Interviewer: The target is an ImmA/IrrE family metallo-endopeptidase from a Peptococcaceae bacterium: MIQLHWAINRAFEVLEKYDLWDTYVGLRQLRMICDNQDVYYTTFPFRGRIRERYVRTSDDIKVLTVDRRALGDTAMHKHLIAHGLGHHFLHQGNHCHLHTLYLDKQEIEAEQFAAVLLVPPGVLRSEDSWTPKKIALRCRVPTNVAARRFRIMERVGM

The starting binder is a nanobody, numbered sequentially along its chain: QVQLVESGGGLVQAGGSLRLSCAASGRTSRINDTGWFRQAPGKEREFVAAINWYNGITYYADSVKGRFTISRDNAKNTVYLQMNSLKPEDTAVYYCAALGPYNSDLPEENFSYWGQGTQVTVSS

The predicted pose of the binder on its target:
Amino acid sequence: MIQLHWAINRAFEVLEKYDLWDTYVGLRQLRMICDNQDVYYTTFPFRGRIRERYVRTSDDIKVLTVDRRALGDTAMHKHLIAHGLGHHFLHQGNHCHLHTLYLDKQEIEAEQFAAVLLVPPGVLRSEDSWTPKKIALRCRVPTNVAARRFRIMERVGM
Amino acid sequence: QVQLVESGGGLVQAGGSLRLSCAASGRTSRINDTGWFRQAPGKEREFVAAINWYNGITYYADSVKGRFTISRDNAKNTVYLQMNSLKPEDTAVYYCAALGPYNSDLPEENFSYWGQGTQVTVSS
């Protein structure tokens, strides 16, 4: 993987660390990663565009807050946790995930990280015919996450 | 971790065909581009062909383009090399080799897993 795929490579390293390369990555696995990383998971009834917030204090206290509106939608819930973990593993400072069509560089990187974390290479390796829809159903992820993962597989070859 | 086992080698007349197989076992989700190198007596080992397990993109050495076809079967964890229009110059030990999960470049030193080799002999 070249420098342009840094977020993807970091997600691969996380999948190896937690032995998730070949498995379904569900809420339990994501919460286990949070616990192991000392990331405090909580929910909040956000208003407006904010769907998730990752904060790392100067004391190294790490909090991932997920929009309470996502709790009834497993695919969205997983996406928000994985996106916040993207900021945890890739970026410094405080981050918010907004419901918007346009993403800056760090948000794009967090989305690449999340797509790979939620759809491991070993799952994709198991068949030689995939579509975004099939990925979304098999891995229980939002269609935009599945589409991103499909493009990564085509371009990067994993 | 990953074992690669070649089969299908043998003796064939010039102009003939052979099909090599490389069966992967173990942690096969941890290998990337997989394919073939060959080494003739007294010569350095050279790249022949490779294929990506995920997107199916293939690579060929110039010396084999148009004559050799590489393919994969993910369900069987097997890579095939169909060798047609064989020449005496194709005589070599053929090795299956695979990249590890982080490598995408095909120089020989990047291949982490190797088979034991299978002999292909093309007679005049």

Where do they meet?

Designer: The site combines helical target residues, including Phe12, Glu16, Arg125 and Glu154, with loop residues such as Trp21, Asp22, Gly157 and Met158. The binder's CDR1 lies by Trp21 and Asp22, CDR2 by Arg125 and Gly157, and CDR3 by Phe12 and Glu16. All structures and outcomes here are computed, not measured.

Interviewer: Each trial is compared with the parent, the best design so far. What does p.Asn52Ser do in CDR2?

Designer: Predicted affinity falls sharply. Asn52 packs against target Gly157 and hydrogen-bonds to its backbone, while serine, probably too short, makes no stable contact. Binder Asn55 and Tyr102 also lose hydrogen bonds, and new ones from CDR1 apparently cannot compensate.

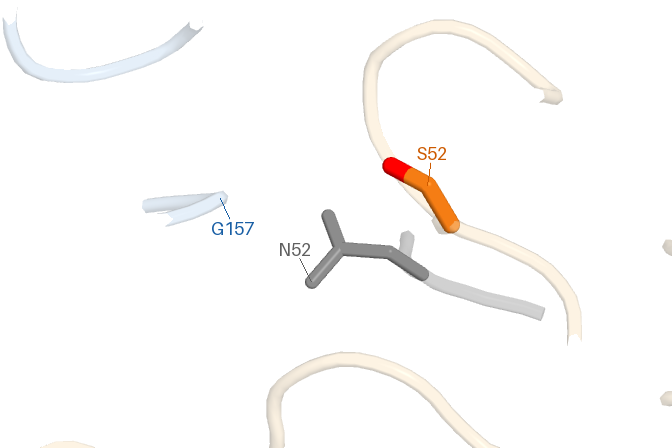
Position 52 in p.Asn52Ser beside target Gly157, with the old side chain gray, the new one orange and target residues blue. Only one of the repeated predictions is pictured each time, with dashes for its possible hydrogen bonds; the text counts only contacts that most of the models share.

Interviewer: And p.Ser29Arg/p.Trp53Tyr/p.Pro101Leu?

Designer: Predicted binding is reduced. Arg29 gives up serine's hydrogen bond to target Asp22 and lies against target Arg125, a like charge. Tyr53 preserves the packing on Arg125, but Leu101 loses proline's contact with target Met158. The cost cannot be assigned to one mutation.

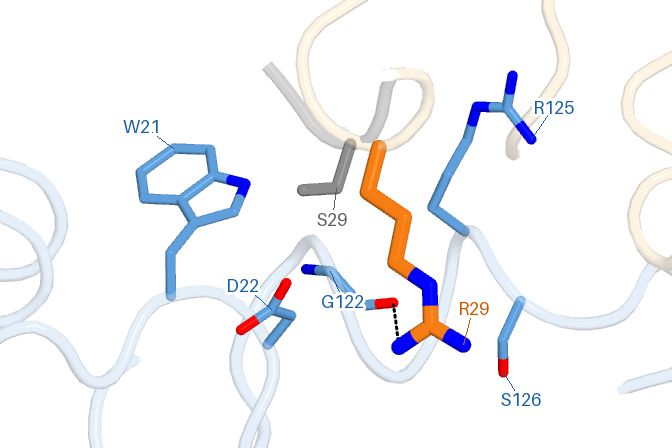
The p.Ser29Arg mutation with target Trp21, Asp22 and Arg125.

Interviewer: What about p.Tyr54Glu/p.Pro101Met/p.Tyr102Trp?

Designer: Predicted affinity is far lower, and no reliable complex emerges. In the parent, Tyr54 nestles among target Pro121, Leu124, Arg125, Met153, Gly157 and Met158. That largely nonpolar patch may resist glutamate, though the CDR3 changes could also matter.

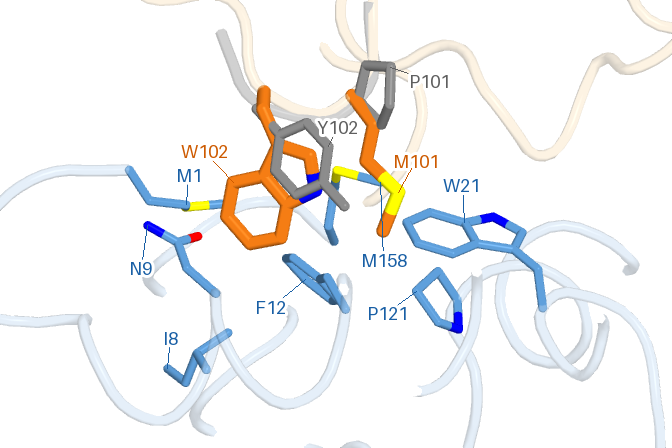
The p.Pro101Met/p.Tyr102Trp mutations laid onto the parent's pose, near target Phe12, Trp21 and Met158.

Interviewer: How does p.Ser29Tyr/p.Tyr54Glu fare?

Designer: It is predicted to weaken binding greatly, again leaving the binder's placement uncertain. Glu54 remains a suspect, but a bulky ring replacing Ser29 might also crowd target Trp21 and Asp22.

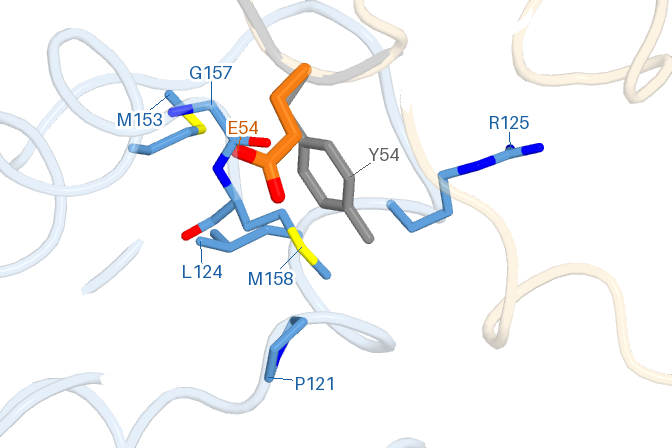
The p.Tyr54Glu mutation overlaid on the parent's pose, amid target Pro121, Leu124, Arg125 and Met153.

Interviewer: Next is p.Asn32Ser/p.Tyr102Leu.

Designer: Predicted affinity rises, and this becomes the parent. Ser32 packs on target Met158, as asparagine does. Leu102 trades tyrosine's contacts with target Phe12, Glu13 and Glu16 for one with Asn9, while binder Tyr54 gains a hydrogen bond to the backbone of target Pro121. Which mutation helps is unclear.

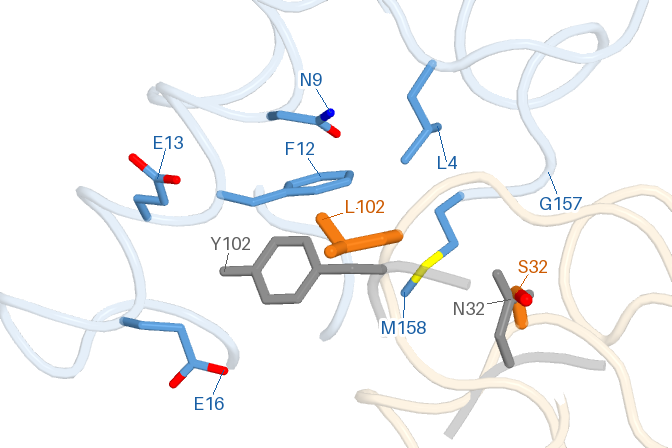
The p.Asn32Ser/p.Tyr102Leu mutations with target Asn9, Phe12, Glu16 and Met158.

Interviewer: What happens with p.Asn55Trp?

Designer: It is expected to hurt badly, with no dependable binding arrangement. Asn55 hydrogen-bonds to the backbone of target Glu154, and a large indole probably cannot reproduce that close polar fit.

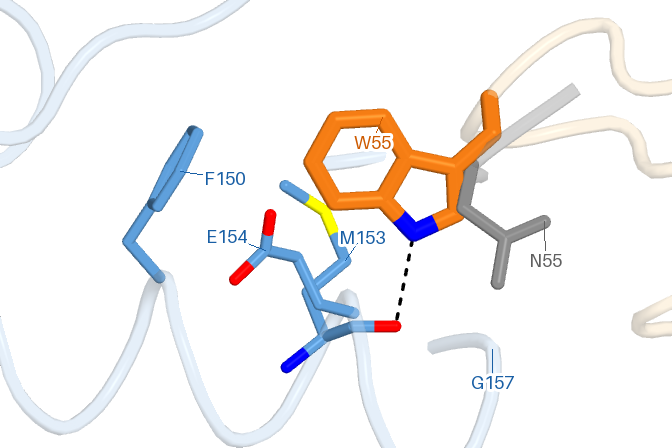
The p.Asn55Trp mutation near target Phe150, Met153 and Glu154.

Interviewer: And p.Leu102Gln in CDR3?

Designer: Predicted binding is essentially unchanged, so the parent stays. Glutamine only grazes target Asn9, where leucine packs, and binder Tyr54 loses its hydrogen bond to target Pro121. Leucine's contact seems to contribute little.

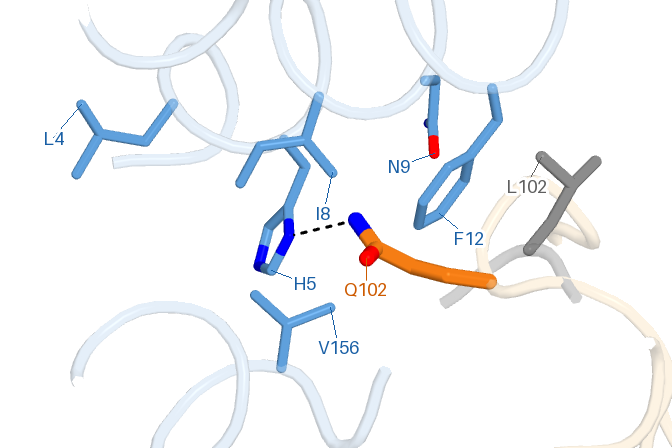
The p.Leu102Gln mutation near target Ile8, Asn9 and Phe12.

Interviewer: What does p.Trp53Arg do?

Designer: Predicted affinity is lower. Tryptophan packs against target Arg125, and aromatic rings generally suit that cationic group. Arginine keeps the contact but brings positive charges together, a likely penalty. Binder Ser29, Ser32 and Leu102 also lose packing, despite new hydrogen bonds elsewhere.

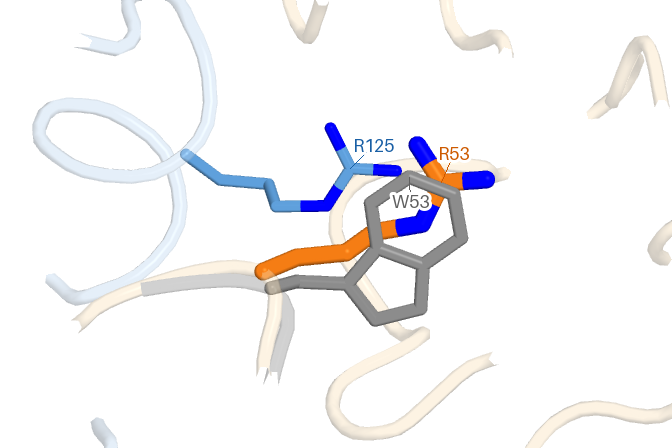
The p.Trp53Arg mutation beside target Arg125.

Interviewer: How about p.Ser104Arg?

Designer: This is predicted to strengthen binding, and it is carried forward. Ser104 has no lasting contact, whereas arginine hydrogen-bonds to target His5 and Asn9 and packs on Val156 and Met158. Its length seems to bring unused surface within CDR3's reach.

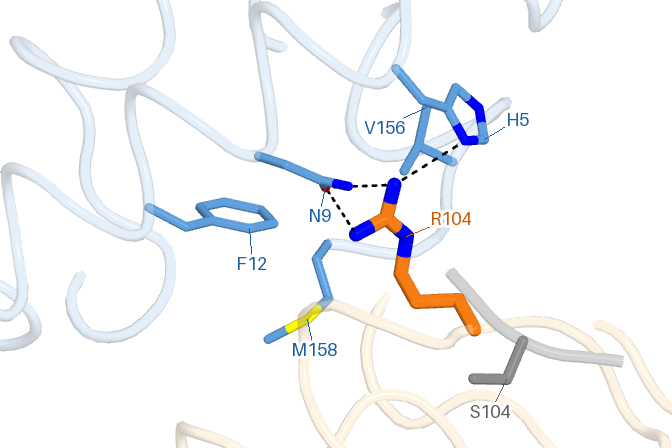
The p.Ser104Arg mutation with target His5, Asn9, Val156 and Met158.

Interviewer: Then comes p.Ser29Ile/p.Arg30Phe/p.Leu102His.

Designer: Predicted affinity falls a long way. Ile29 cannot supply serine's hydrogen bond to target Asp22, and Phe30 loses arginine's salt bridges to target Glu16 and Asp22. His102 gains a hydrogen bond to Glu16, but the lost polar pairings plausibly outweigh it.

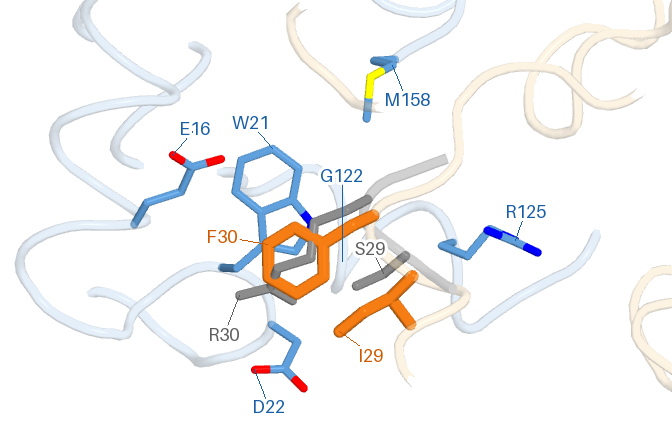
The p.Ser29Ile/p.Arg30Phe mutations by target Glu16, Trp21 and Asp22.

Interviewer: What of p.Ser29Leu/p.Asn52Lys?

Designer: Predicted binding is greatly reduced, and the complex cannot be modelled with confidence. Leucine lacks the hydroxyl that serves target Asp22, and lysine may be too long for asparagine's place against target Gly157. Either could be responsible.

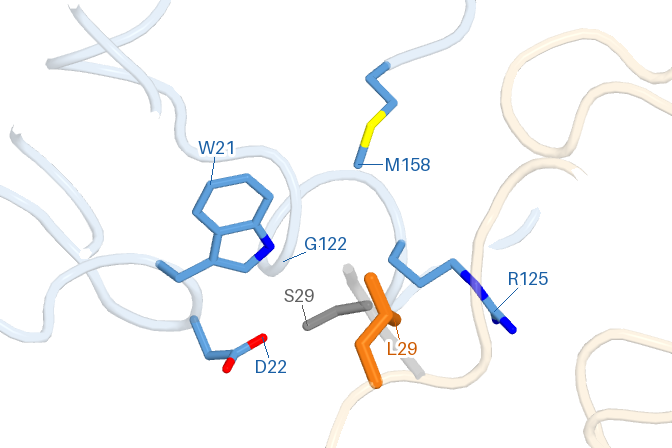
The p.Ser29Leu mutation superimposed on the parent's pose, near target Trp21, Asp22 and Arg125.

Interviewer: And p.Asn52Tyr/p.Tyr54Asn/p.Ile57Ser, all in CDR2?

Designer: Together they are expected to hurt severely, with no trustworthy placement. They remove both the amide that bonds to target Gly157 and the ring that covers the patch around Met153. Binder Ile57 only brushes target Glu154, so its replacement may matter less.

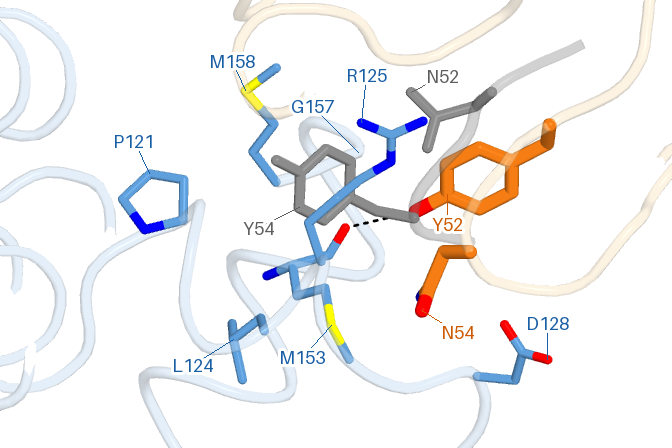
The p.Asn52Tyr/p.Tyr54Asn mutations with target Arg125, Met153 and Gly157.

Interviewer: What does p.Thr28His/p.Asn55Glu give?

Designer: Much lower predicted affinity, and no settled binding mode. Thr28 makes only glancing contact with target Arg125. Glu55 replaces a hydrogen-bond donor with a negative charge beside target Glu154, which looks the likelier problem, though it is not isolated.

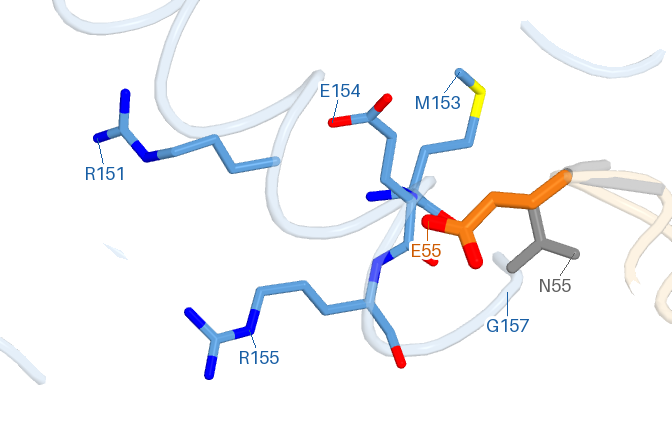
The p.Asn55Glu mutation placed on the parent's pose, near target Glu154 and Arg155.

Interviewer: How does p.Asp33Asn/p.Leu102Tyr/p.Arg104Tyr compare?

Designer: Predicted affinity is higher, making this the new parent. The restored Tyr102 extends leucine's packing on target Asn9 and Phe12 to Glu13 and Glu16, hydrogen-bonding to the Glu13 backbone and to Glu16. Tyr104 packs on target His5, Asn9 and Val156, keeping the hydrogen bond to Asn9 but losing the Met158 contact. Binder Arg27 regains a salt bridge to target Asp22. Position 33 has no steady contact either way, but an indirect effect is possible, so the credit stays with the combination.

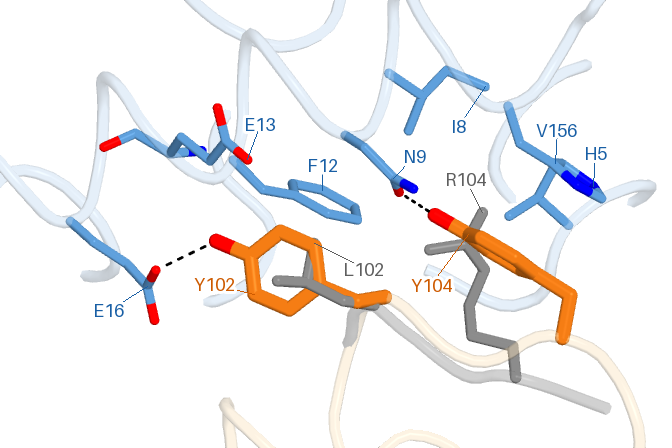
The p.Leu102Tyr/p.Arg104Tyr mutations with target His5, Asn9, Phe12, Glu13 and Glu16.

Interviewer: And p.Ile31Val/p.Tyr54Met/p.Tyr102Ala?

Designer: Predicted affinity falls. Met54 retains most of tyrosine's packing but loses target Pro121, including the hydrogen bond. Ala102 keeps only target Asn9, and position 31 stays marginal. Losing the rings probably costs the most, in unknown shares.

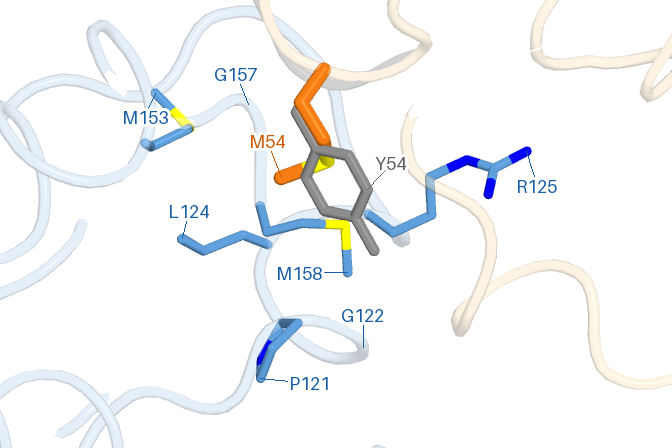
The p.Tyr54Met mutation amid target Pro121, Leu124, Arg125 and Met153.

Interviewer: What about p.Ser29Leu/p.Trp53Tyr?

Designer: The pair is predicted to weaken binding substantially. Leu29 keeps the backbone hydrogen bond to target Trp21 but merely packs on Asp22, and binder Arg27 loses its salt bridge there. Tyr53 still lies against target Arg125, so suspicion falls mainly on placing a nonpolar side chain against a carboxylate.

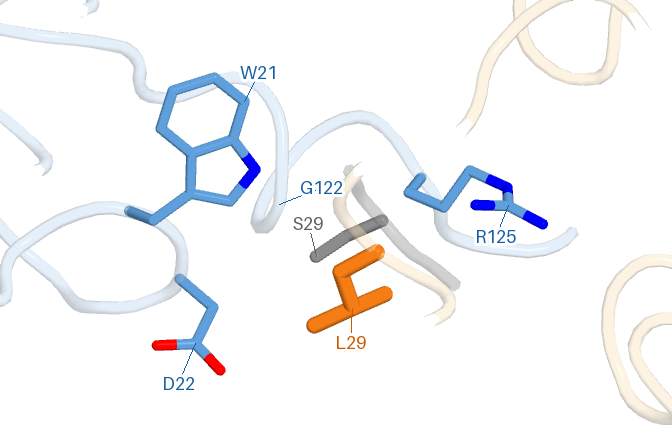
The p.Ser29Leu mutation with target Trp21, Asp22, Gly122 and Arg125.

Interviewer: What does p.Tyr54Asp do?

Designer: It is expected to hurt. Aspartate forms a salt bridge with target Arg125 but loses Pro121, Leu124 and Met158, and binder Asn77 loses its hydrogen bond to Arg125. A charge pair apparently cannot replace the ring's broad coverage.

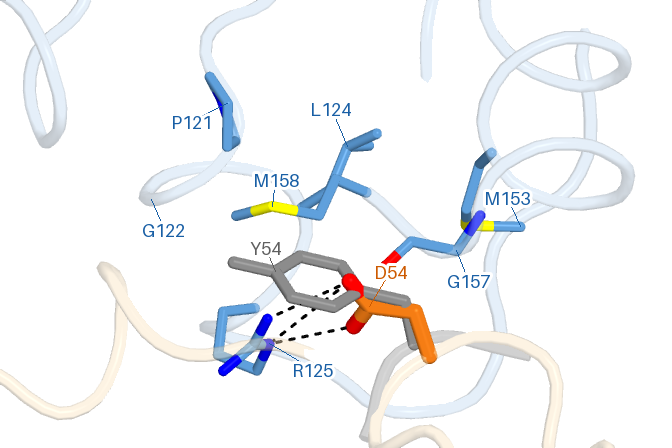
The p.Tyr54Asp mutation near target Pro121, Leu124, Arg125 and Met158.

Interviewer: And p.Ser29Gly?

Designer: Predicted binding is reduced. The backbone hydrogen bond to target Trp21 survives, but the bond to Asp22 and the packing on Arg125 disappear. This suggests serine offers more than small size, although glycine's flexibility may also cost something.

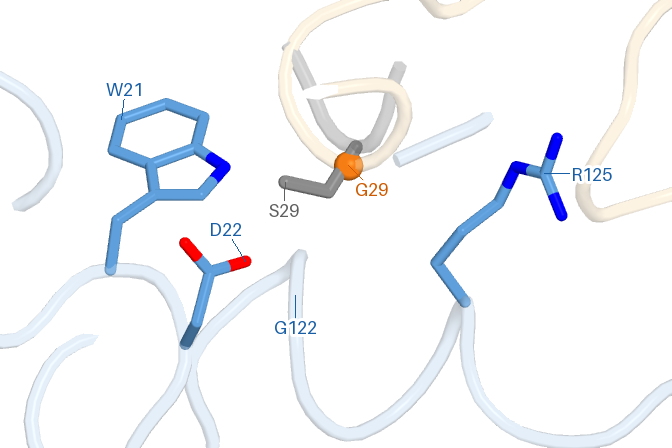
The p.Ser29Gly mutation beside target Trp21, Asp22 and Arg125.

Interviewer: Which design comes out best overall?

Designer: The current parent, which differs from the start by p.Asn32Ser/p.Asp33Asn/p.Ser104Tyr. Its interface is confidently modelled, and its predicted affinity is far higher than the starting design's.

Its sequence is: QVQLVESGGGLVQAGGSLRLSCAASGRTSRISNTGWFRQAPGKEREFVAAINWYNGITYYADSVKGRFTISRDNAKNTVYLQMNSLKPEDTAVYYCAALGPYNYDLPEENFSYWGQGTQVTVSS

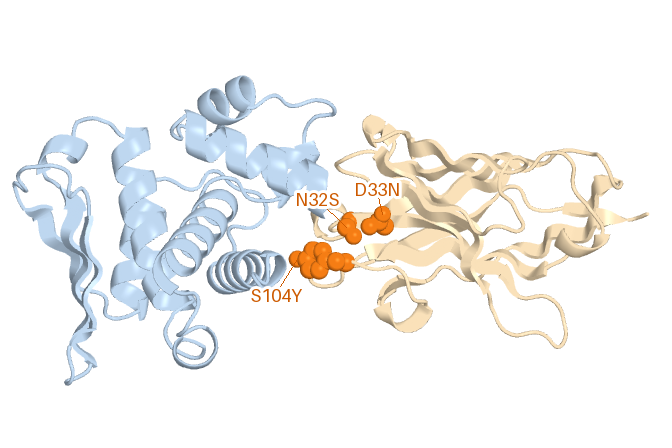
The final complex, with the target pale blue, the binder pale orange and side chains that differ from the start as orange spheres.

Interviewer: So what does this target want from a binder?

Designer: In CDR1, the predictions favor a small hydroxyl side chain at 29 for target Asp22, with Arg27 and Arg30 pairing with target Asp22 and Glu16. In CDR2, they favor asparagines at 52 and 55 for the target backbone at Gly157 and Glu154, tryptophan at 53 against target Arg125, and tyrosine at 54 across the patch around target Leu124 and Met153.

CDR3 appears more adaptable. The predictions favor a side chain at 104 that reaches target His5, Asn9 and Val156, whether arginine or tyrosine. Tyrosine at 102 makes broad contacts in the best design, though leucine and glutamine are tolerated in an earlier parent.

They argue against glycine at 29, a positive charge at 53, an acid at 54, and shortening Asn52 or making Asn55 bulky. Larger residues at 29 also fare poorly, although they appear only alongside other mutations.